Mutating a minibinder against a HigB family toxin

The target is a type II toxin-antitoxin system HigB family toxin from Terriglobia.

Target sequence: MNLISRRGLTQAAKAQRVDSATVAELDLWYKTTRAAWTNLLDVRQNFGSADQVGHLLVFNIRHNRYRLIAFVAYPKQTLYVKALLTHKEYERKEWMKWA

Starting binder sequence: MRYFKSFEEAERVMQRHIDRLSGEEARRQQRRAARLYRRLKRFGLSEEQEANAFMFAYFTGDLDEEDIDELARIFRRRR

Predicted starting complex, target first:
Amino acid sequence: MNLISRRGLTQAAKAQRVDSATVAELDLWYKTTRAAWTNLLDVRQNFGSADQVGHLLVFNIRHNRYRLIAFVAYPKQTLYVKALLTHKEYERKEWMKWA
Amino acid sequence: MRYFKSFEEAERVMQRHIDRLSGEEARRQQRRAARLYRRLKRFGLSEEQEANAFMFAYFTGDLDEEDIDELARIFRRRR
Repeated sequence: MNLISRRGLTQAAKAQRVDSATVAELDLWYKTTRAAWTNLLDVRQNFGSADQVGHLLVFNIRHNRYRLIAFVAYPKQTLYVKALLTHKEYERKEWMKWA
Repeated sequence: MRYFKSFEEAERVMQRHIDRLSGEEARRQQRRAARLYRRLKRFGLSEEQEANAFMFAYFTGDLDEEDIDELARIFRRRR
């Protein structure tokens, strides 16, 4: 998958003031997105807890401490980082407007 | 996001989306679409590449110009 963008991922992490362990996990997440995912089942081979809501993929980061929200276009092999949310922000469901 | 075979197909889908909006919202989205289209024209995309890049950027809603440029380069490279 092509990520738009590494800069956008860095900005999302900065907005949450994440620690170095979280930065390292997001870097691993980024490298793993280089896989060719064509559906949610492919995504789940790499991220077993990943979910899809409309056009959004939802990933767990630091177990359940964060949710990484990304817009997905499988035909173009492209991801767009929308936000990194805390568990509390995720439960408010405001992100669902992006679905 | 589904795949679009032509810009005409993508434009029809976008226009249906805009037609459901109120007058002020419709004008705002039409202006956004025009800016996006003008930006993407700079990259020499094929009609098919342009349609898919346009629709990806339109439906994500908040790409800045740098992200639009990166998107255009990605979609152009896929041959």

All structures and binding outcomes described here are computed predictions, and none has been measured.

1. The first variant combines S6T in a loop, Q30R in helix 2 and R78S in helix 4, replacing binder residues that have no steady target contact. The verdict is a probable large improvement in binding, and this variant becomes the current lead. S78 now hydrogen-bonds to target K76, and binder E48 gains a salt bridge to the same lysine. Removing an arginine may ease repulsion near K76, although no single mutation can be credited.

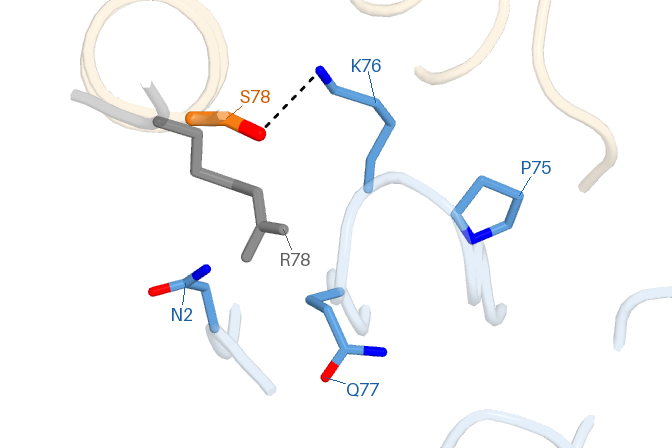
R78S near target N2, P75, K76 and Q77, with the old side chain gray, the new one orange and target residues blue. Throughout, dashed lines are the polar contacts of just the one model drawn; only those that persist from model to model count as bonds in the text.

2. L36A shortens a helix 2 leucine that makes no lasting contact with the target. Following this mutation, predicted binding is enhanced, and L36A is carried forward in the current lead. The alanine does not engage the target either, and binder Y3 loses its contact with target K76, so the contacts do not explain the gain.

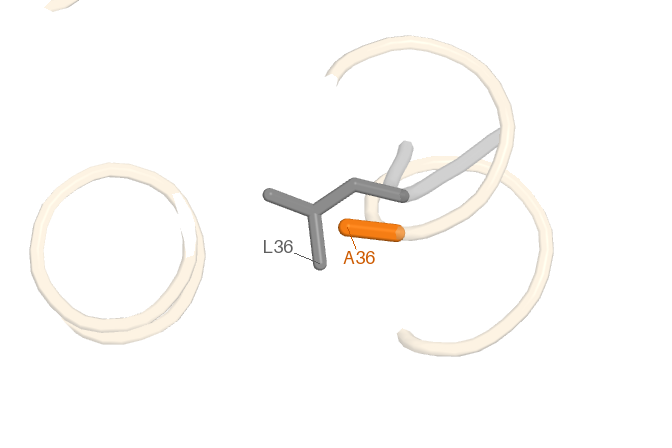
L36A, with no target residue near enough to be drawn.

3. T60A in helix 3 is paired with F75W in helix 4. T60 lies against target F71 and Y80 and makes a backbone hydrogen bond to K82, while F75 rests on target K76 and T78. Predicted affinity is flagged as down, and the current lead stays. Both replacements keep those contacts, and W75 adds a hydrogen bond to T78. Some contacts form elsewhere, but binder E48 loses target K76 and binder F59 loses target H55, which may outweigh the additions.

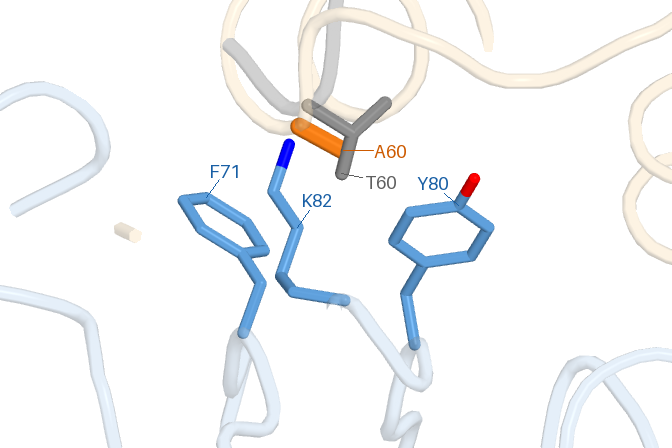
T60A beside target F71, Y80 and K82.

4. R2Y changes a loop residue that only grazes target P75, and F75I replaces the ring lying on target K76 and T78. With this pair, modelled binding suffers badly. No reliable bound arrangement emerges. A shorter, branched isoleucine may fail to cover the surface that phenylalanine does, but R2Y could also contribute.

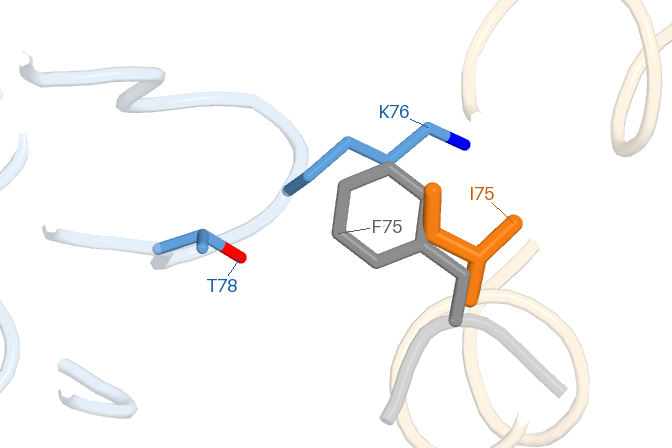
F75I beside target K76 and T78.

5. N52D puts a negative charge on a helix 3 residue that sits against target K76. The predicted affinity class is severely compromised, and the binder cannot be placed with confidence. An acid beside a lysine looks attractive, but binder E48 already pairs with K76. A second carboxylate may repel the first or be costly to bury.

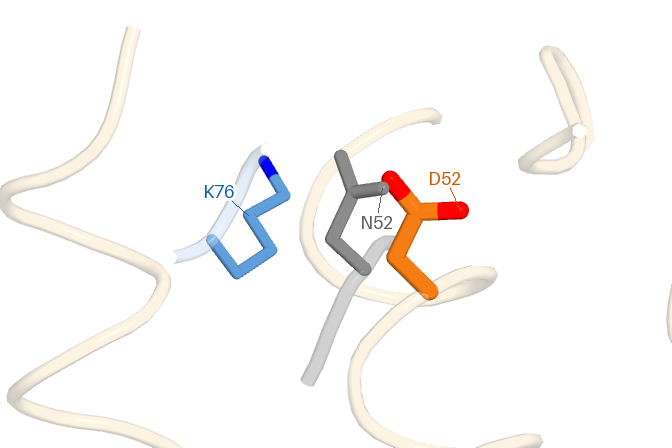
N52D next to target K76.

6. Y3F removes the hydroxyl from a loop tyrosine touching target P75, while F75L swaps the ring on target K76 and T78 for an aliphatic side chain. The result is a probable large impairment of binding, with no dependable model of the complex. Like the F75I variant, this suggests that hydrophobicity alone is not enough at position 75, though neither isolates that position.

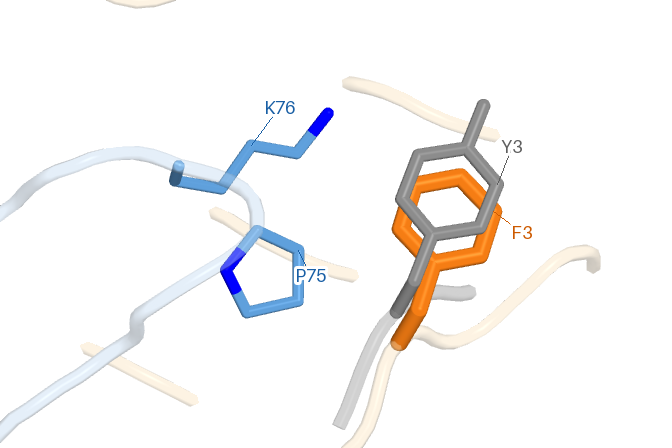
Y3F near target P75 and K76.

7. F56L, L63F and F75E arrive together. F56, in helix 3, contacts target F71, A73, T78 and Y80; loop residue L63 leans on target Y80; and F75 covers target K76 and T78. After these mutations, computed binding is greatly reduced, and the binder's position is uncertain. Losing the rings at 56 and 75 while enlarging residue 63 plausibly disrupts packing across the target's strands.

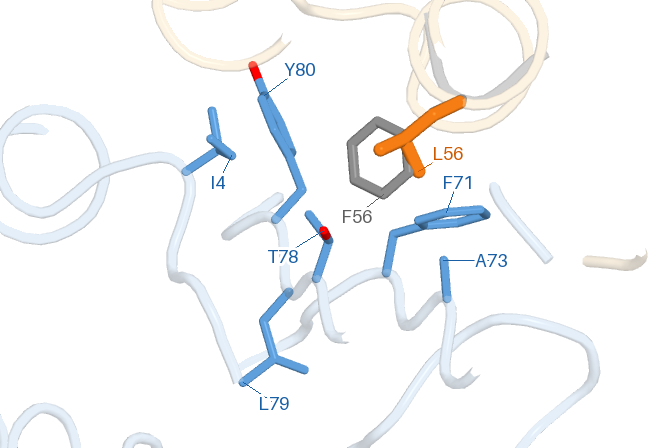
F56L among target I4, F71, A73, T78 and Y80.

8. T60F puts a large ring in place of the threonine that meets target F71, Y80 and K82. The flag on predicted affinity points sharply down, and no trustworthy complex is obtained. Alanine preserves this position's contacts in variant 3, so the likely problem is a lack of room for phenylalanine against the target's own rings.

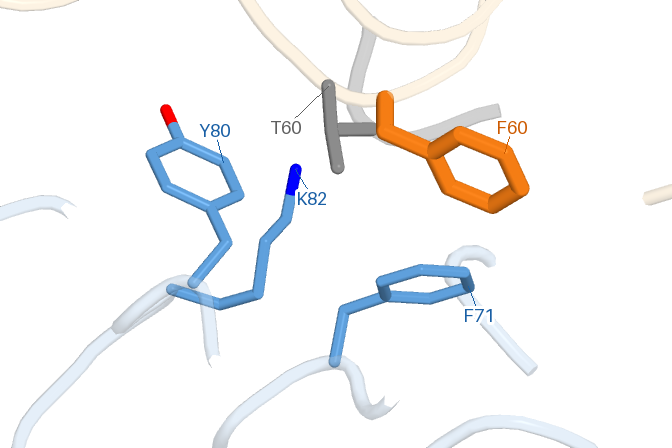
T60F beside target F71, Y80 and K82.

9. L63R and D64A alter the loop before helix 4, and D67E alters the helix itself. L63 touches target Y80, both aspartates form salt bridges with target R7, and D67 also contacts target I4. Here, expected binding suffers heavily, leaving no clear binding mode. Removing an acid and adding an arginine probably makes this region less welcoming to R7, and packing on Y80 may weaken too.

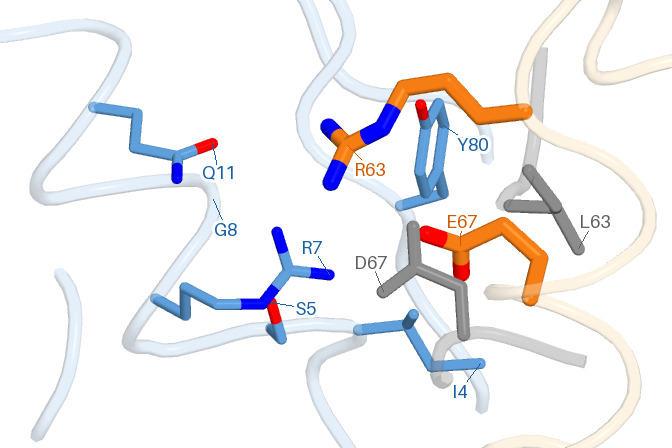
D67E and L63R laid onto the current lead's pose, near target I4, S5, R7 and Y80.

10. F59R replaces a helix 3 ring that lies against target H55 and F71, and L63T shortens the leucine on target Y80. Modelled affinity is classed as strongly compromised. The prediction does not settle on a complex. Both mutations put polar groups where nonpolar side chains meet target rings, which may account for the loss.

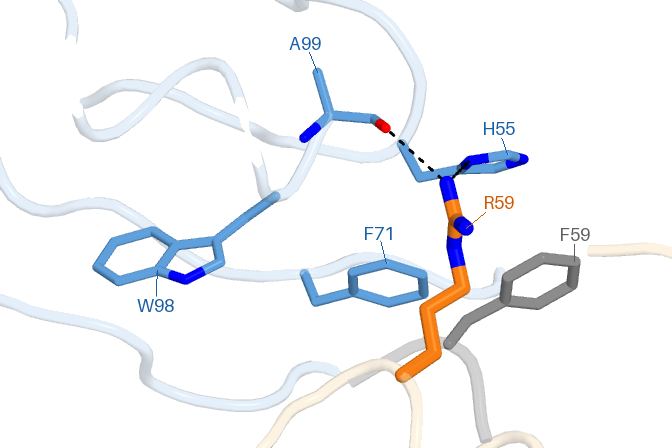
F59R near target H55, F71, W98 and A99.

11. F56Y adds only a hydroxyl to the ring seated among target F71, A73, T78 and Y80. The predicted effect on binding is a major impairment, with no convincing placement of the binder. Sensitivity to so small a change suggests a snug site that offers the hydroxyl neither space nor a hydrogen-bond partner.

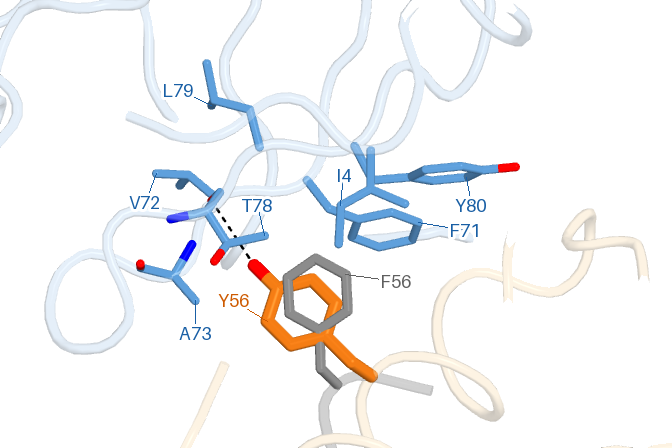
F56Y among target F71, V72, A73, T78 and Y80.

12. F56S removes that same ring, and D62I replaces a loop aspartate that touches and hydrogen-bonds to target Y80 while forming a salt bridge with target K82. Following the pair, predicted binding is much reduced, and the interface cannot be modelled reliably. Serine probably leaves a cavity, and isoleucine cannot supply the aspartate's polar interactions. Either could be responsible.

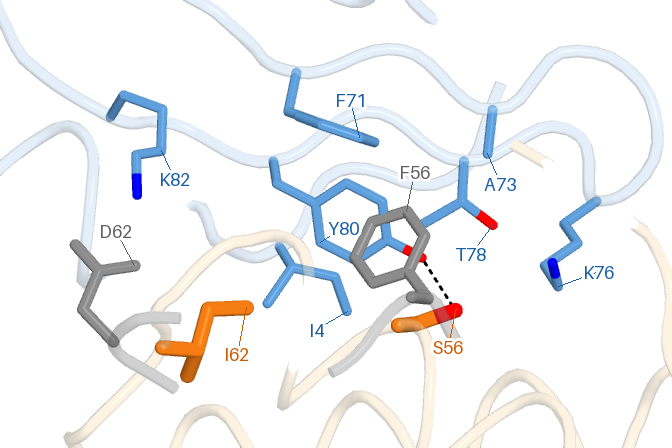
F56S and D62I near target F71, A73, T78, Y80 and K82.

13. D62L alone replaces the aspartate that engages target Y80 and K82. Computed affinity is flagged as far lower. Leucine packs against target I4 and Y80, but the hydrogen bond and salt bridge disappear. Binder D67 gains a hydrogen bond to target S5, while binder M1 loses its contacts with target F71, V72 and A73. Nonpolar packing appears to be a poor substitute for the carboxylate.

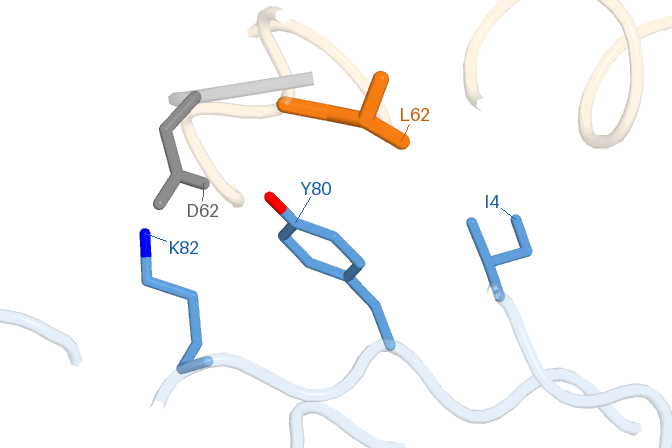
D62L beside target I4, Y80 and K82.

14. E48Y removes the helix 3 acid paired with target K76, and F56D replaces the ring on target F71, A73, T78 and Y80. With these mutations, predicted binding suffers greatly, and no credible complex results. Burying a charge at position 56 is likely to be costly, and giving up the salt bridge may add to the penalty.

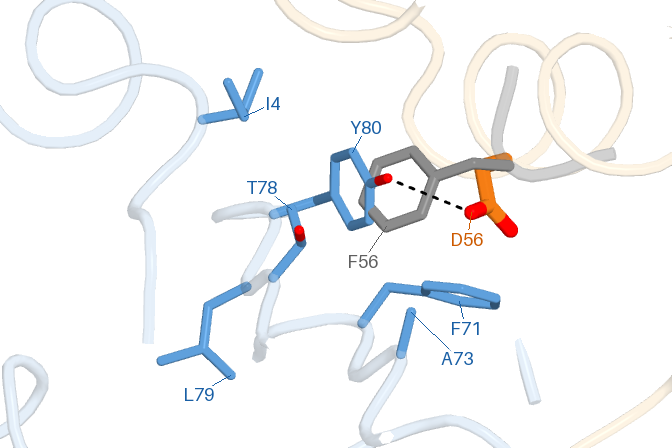
F56D among target I4, F71, A73, T78 and Y80.

15. N52A, F56H and D62I change, respectively, a contact with target K76, the ring between target F71 and T78, and the acid serving target Y80 and K82. Expected affinity falls into the badly compromised class, and the bound geometry is unresolved. Histidine is aromatic but smaller and more polar than phenylalanine, so it may fit poorly, though its effect cannot be separated from the others.

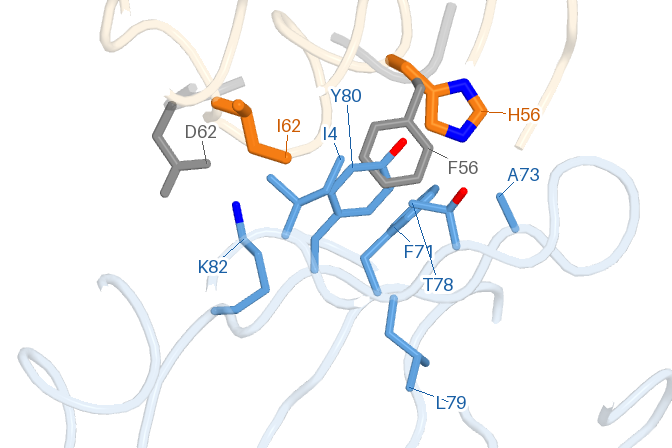
F56H and D62I near target F71, A73, T78, Y80 and K82.

16. Y3E, N52D and F75W alter the tyrosine on target P75, the asparagine on target K76 and the phenylalanine on target K76 and T78. Together they bring a probable steep loss of binding. E3 still touches P75, D52 forms a salt bridge with K76, and W75 rests on K76 and hydrogen-bonds to T78. However, binder E48 and S78 both lose K76, suggesting that the new salt bridge comes at the expense of existing interactions.

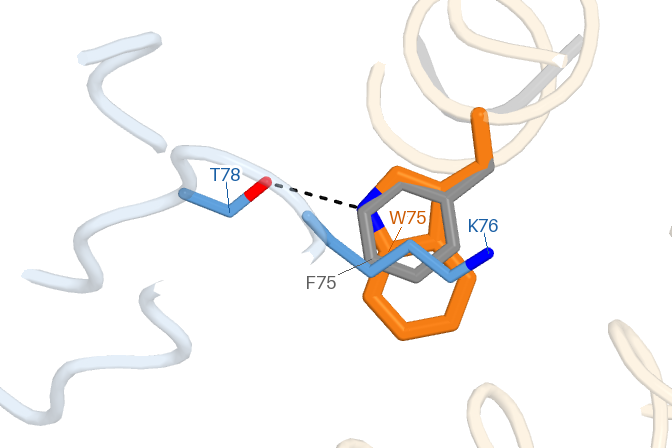
F75W beside target K76 and T78.

17. Y3R, D67F and F75W are combined. Y3 contacts target P75, D67 touches target I4 and pairs with R7, and F75 lies on target K76 and T78. After these changes, modelled binding is sharply reduced, with no well-defined complex. Phenylalanine cannot keep the salt bridge to R7, and the new arginine may repel K76, but the individual effects are unknown.

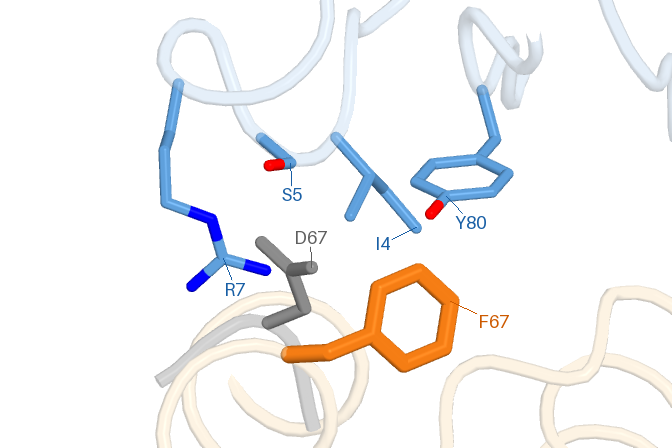
D67F near target I4, S5, R7 and Y80.

18. T60V exchanges a hydroxyl for a methyl beside target F71, Y80 and K82, while F75W enlarges the ring on target K76 and T78. The predicted affinity flag is well down. Local contacts survive and W75 adds a hydrogen bond to T78, but binder M1 comes away from target F71, V72 and A73. That loss may matter, which shows the value of inspecting contacts beyond the mutated sites.

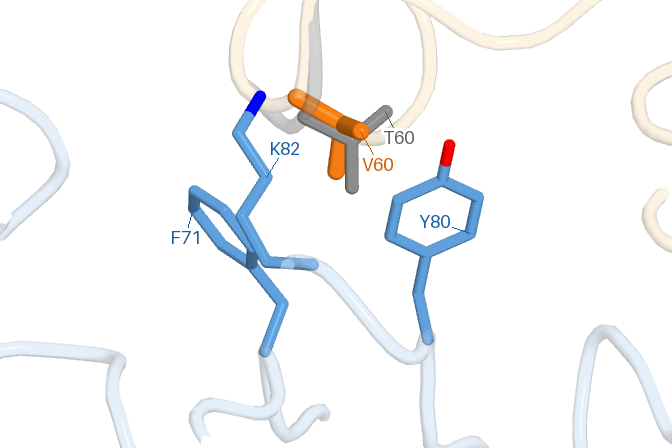
T60V beside target F71, Y80 and K82.

19. Q29A trims a helix 2 residue with no steady target contact, and E66W replaces a helix 4 glutamate that forms a salt bridge with target R7. The predicted affinity class is improved, and this variant becomes the current lead. A29 makes no steady contact and W66 only brushes R7, so the contacts leave the gain unexplained. Binder D64 and D67 still pair with R7, which may make the glutamate dispensable.

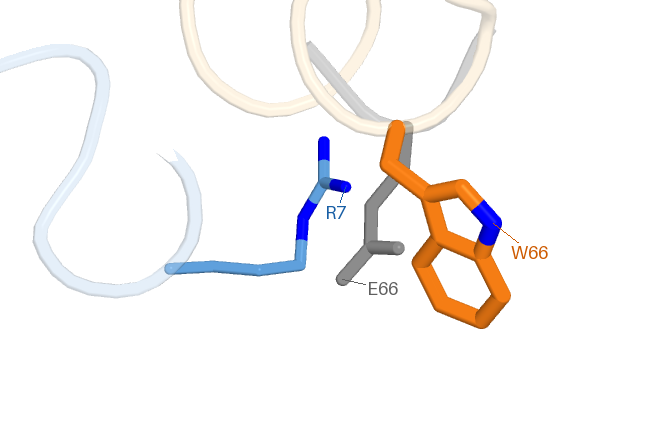
E66W next to target R7.

The best design overall is variant 19, which carries S6T, Q29A, Q30R, L36A, E66W and R78S. It is predicted to bind far better than the starting binder, and its interface is modelled with confidence.

Final binder sequence: MRYFKTFEEAERVMQRHIDRLSGEEARRARRRAARAYRRLKRFGLSEEQEANAFMFAYFTGDLDEWDIDELARIFRRSR

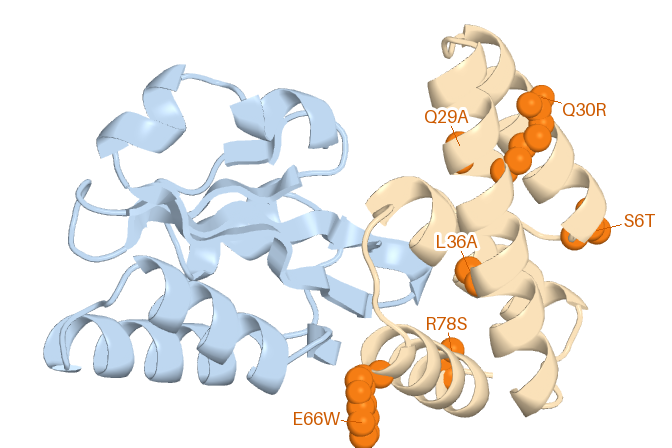
The whole final complex, with the target pale blue, the binder pale orange and side chains that differ from the start as orange spheres.

Against this target, the predictions favor a closely fitted nonpolar patch over the strands. Its center is phenylalanine at binder position 56, where even tyrosine fares poorly. Around it, binder F59 meets target H55 and F71, a compact T60 meets F71 and Y80, L63 meets Y80, L71 and I74 cover I4, and F75 lies on K76 and T78. At the binder's N-terminus, M1 makes a backbone hydrogen bond with target V72, and Y3 rests on target P75.

The predictions also favor specific polar partners for the target's basic residues: aspartate at 62 for K82, aspartates at 64 and 67 for R7, and glutamate at 48 with neutral N52 and a small S78 for K76. They disfavor a bulky ring at 60, an extra acid at 52 and a nonpolar residue at 62. Every variant replacing F75 also fares worse, although always alongside other mutations. The predicted gains come from variants that change the rim or positions off the interface and leave the central packing intact.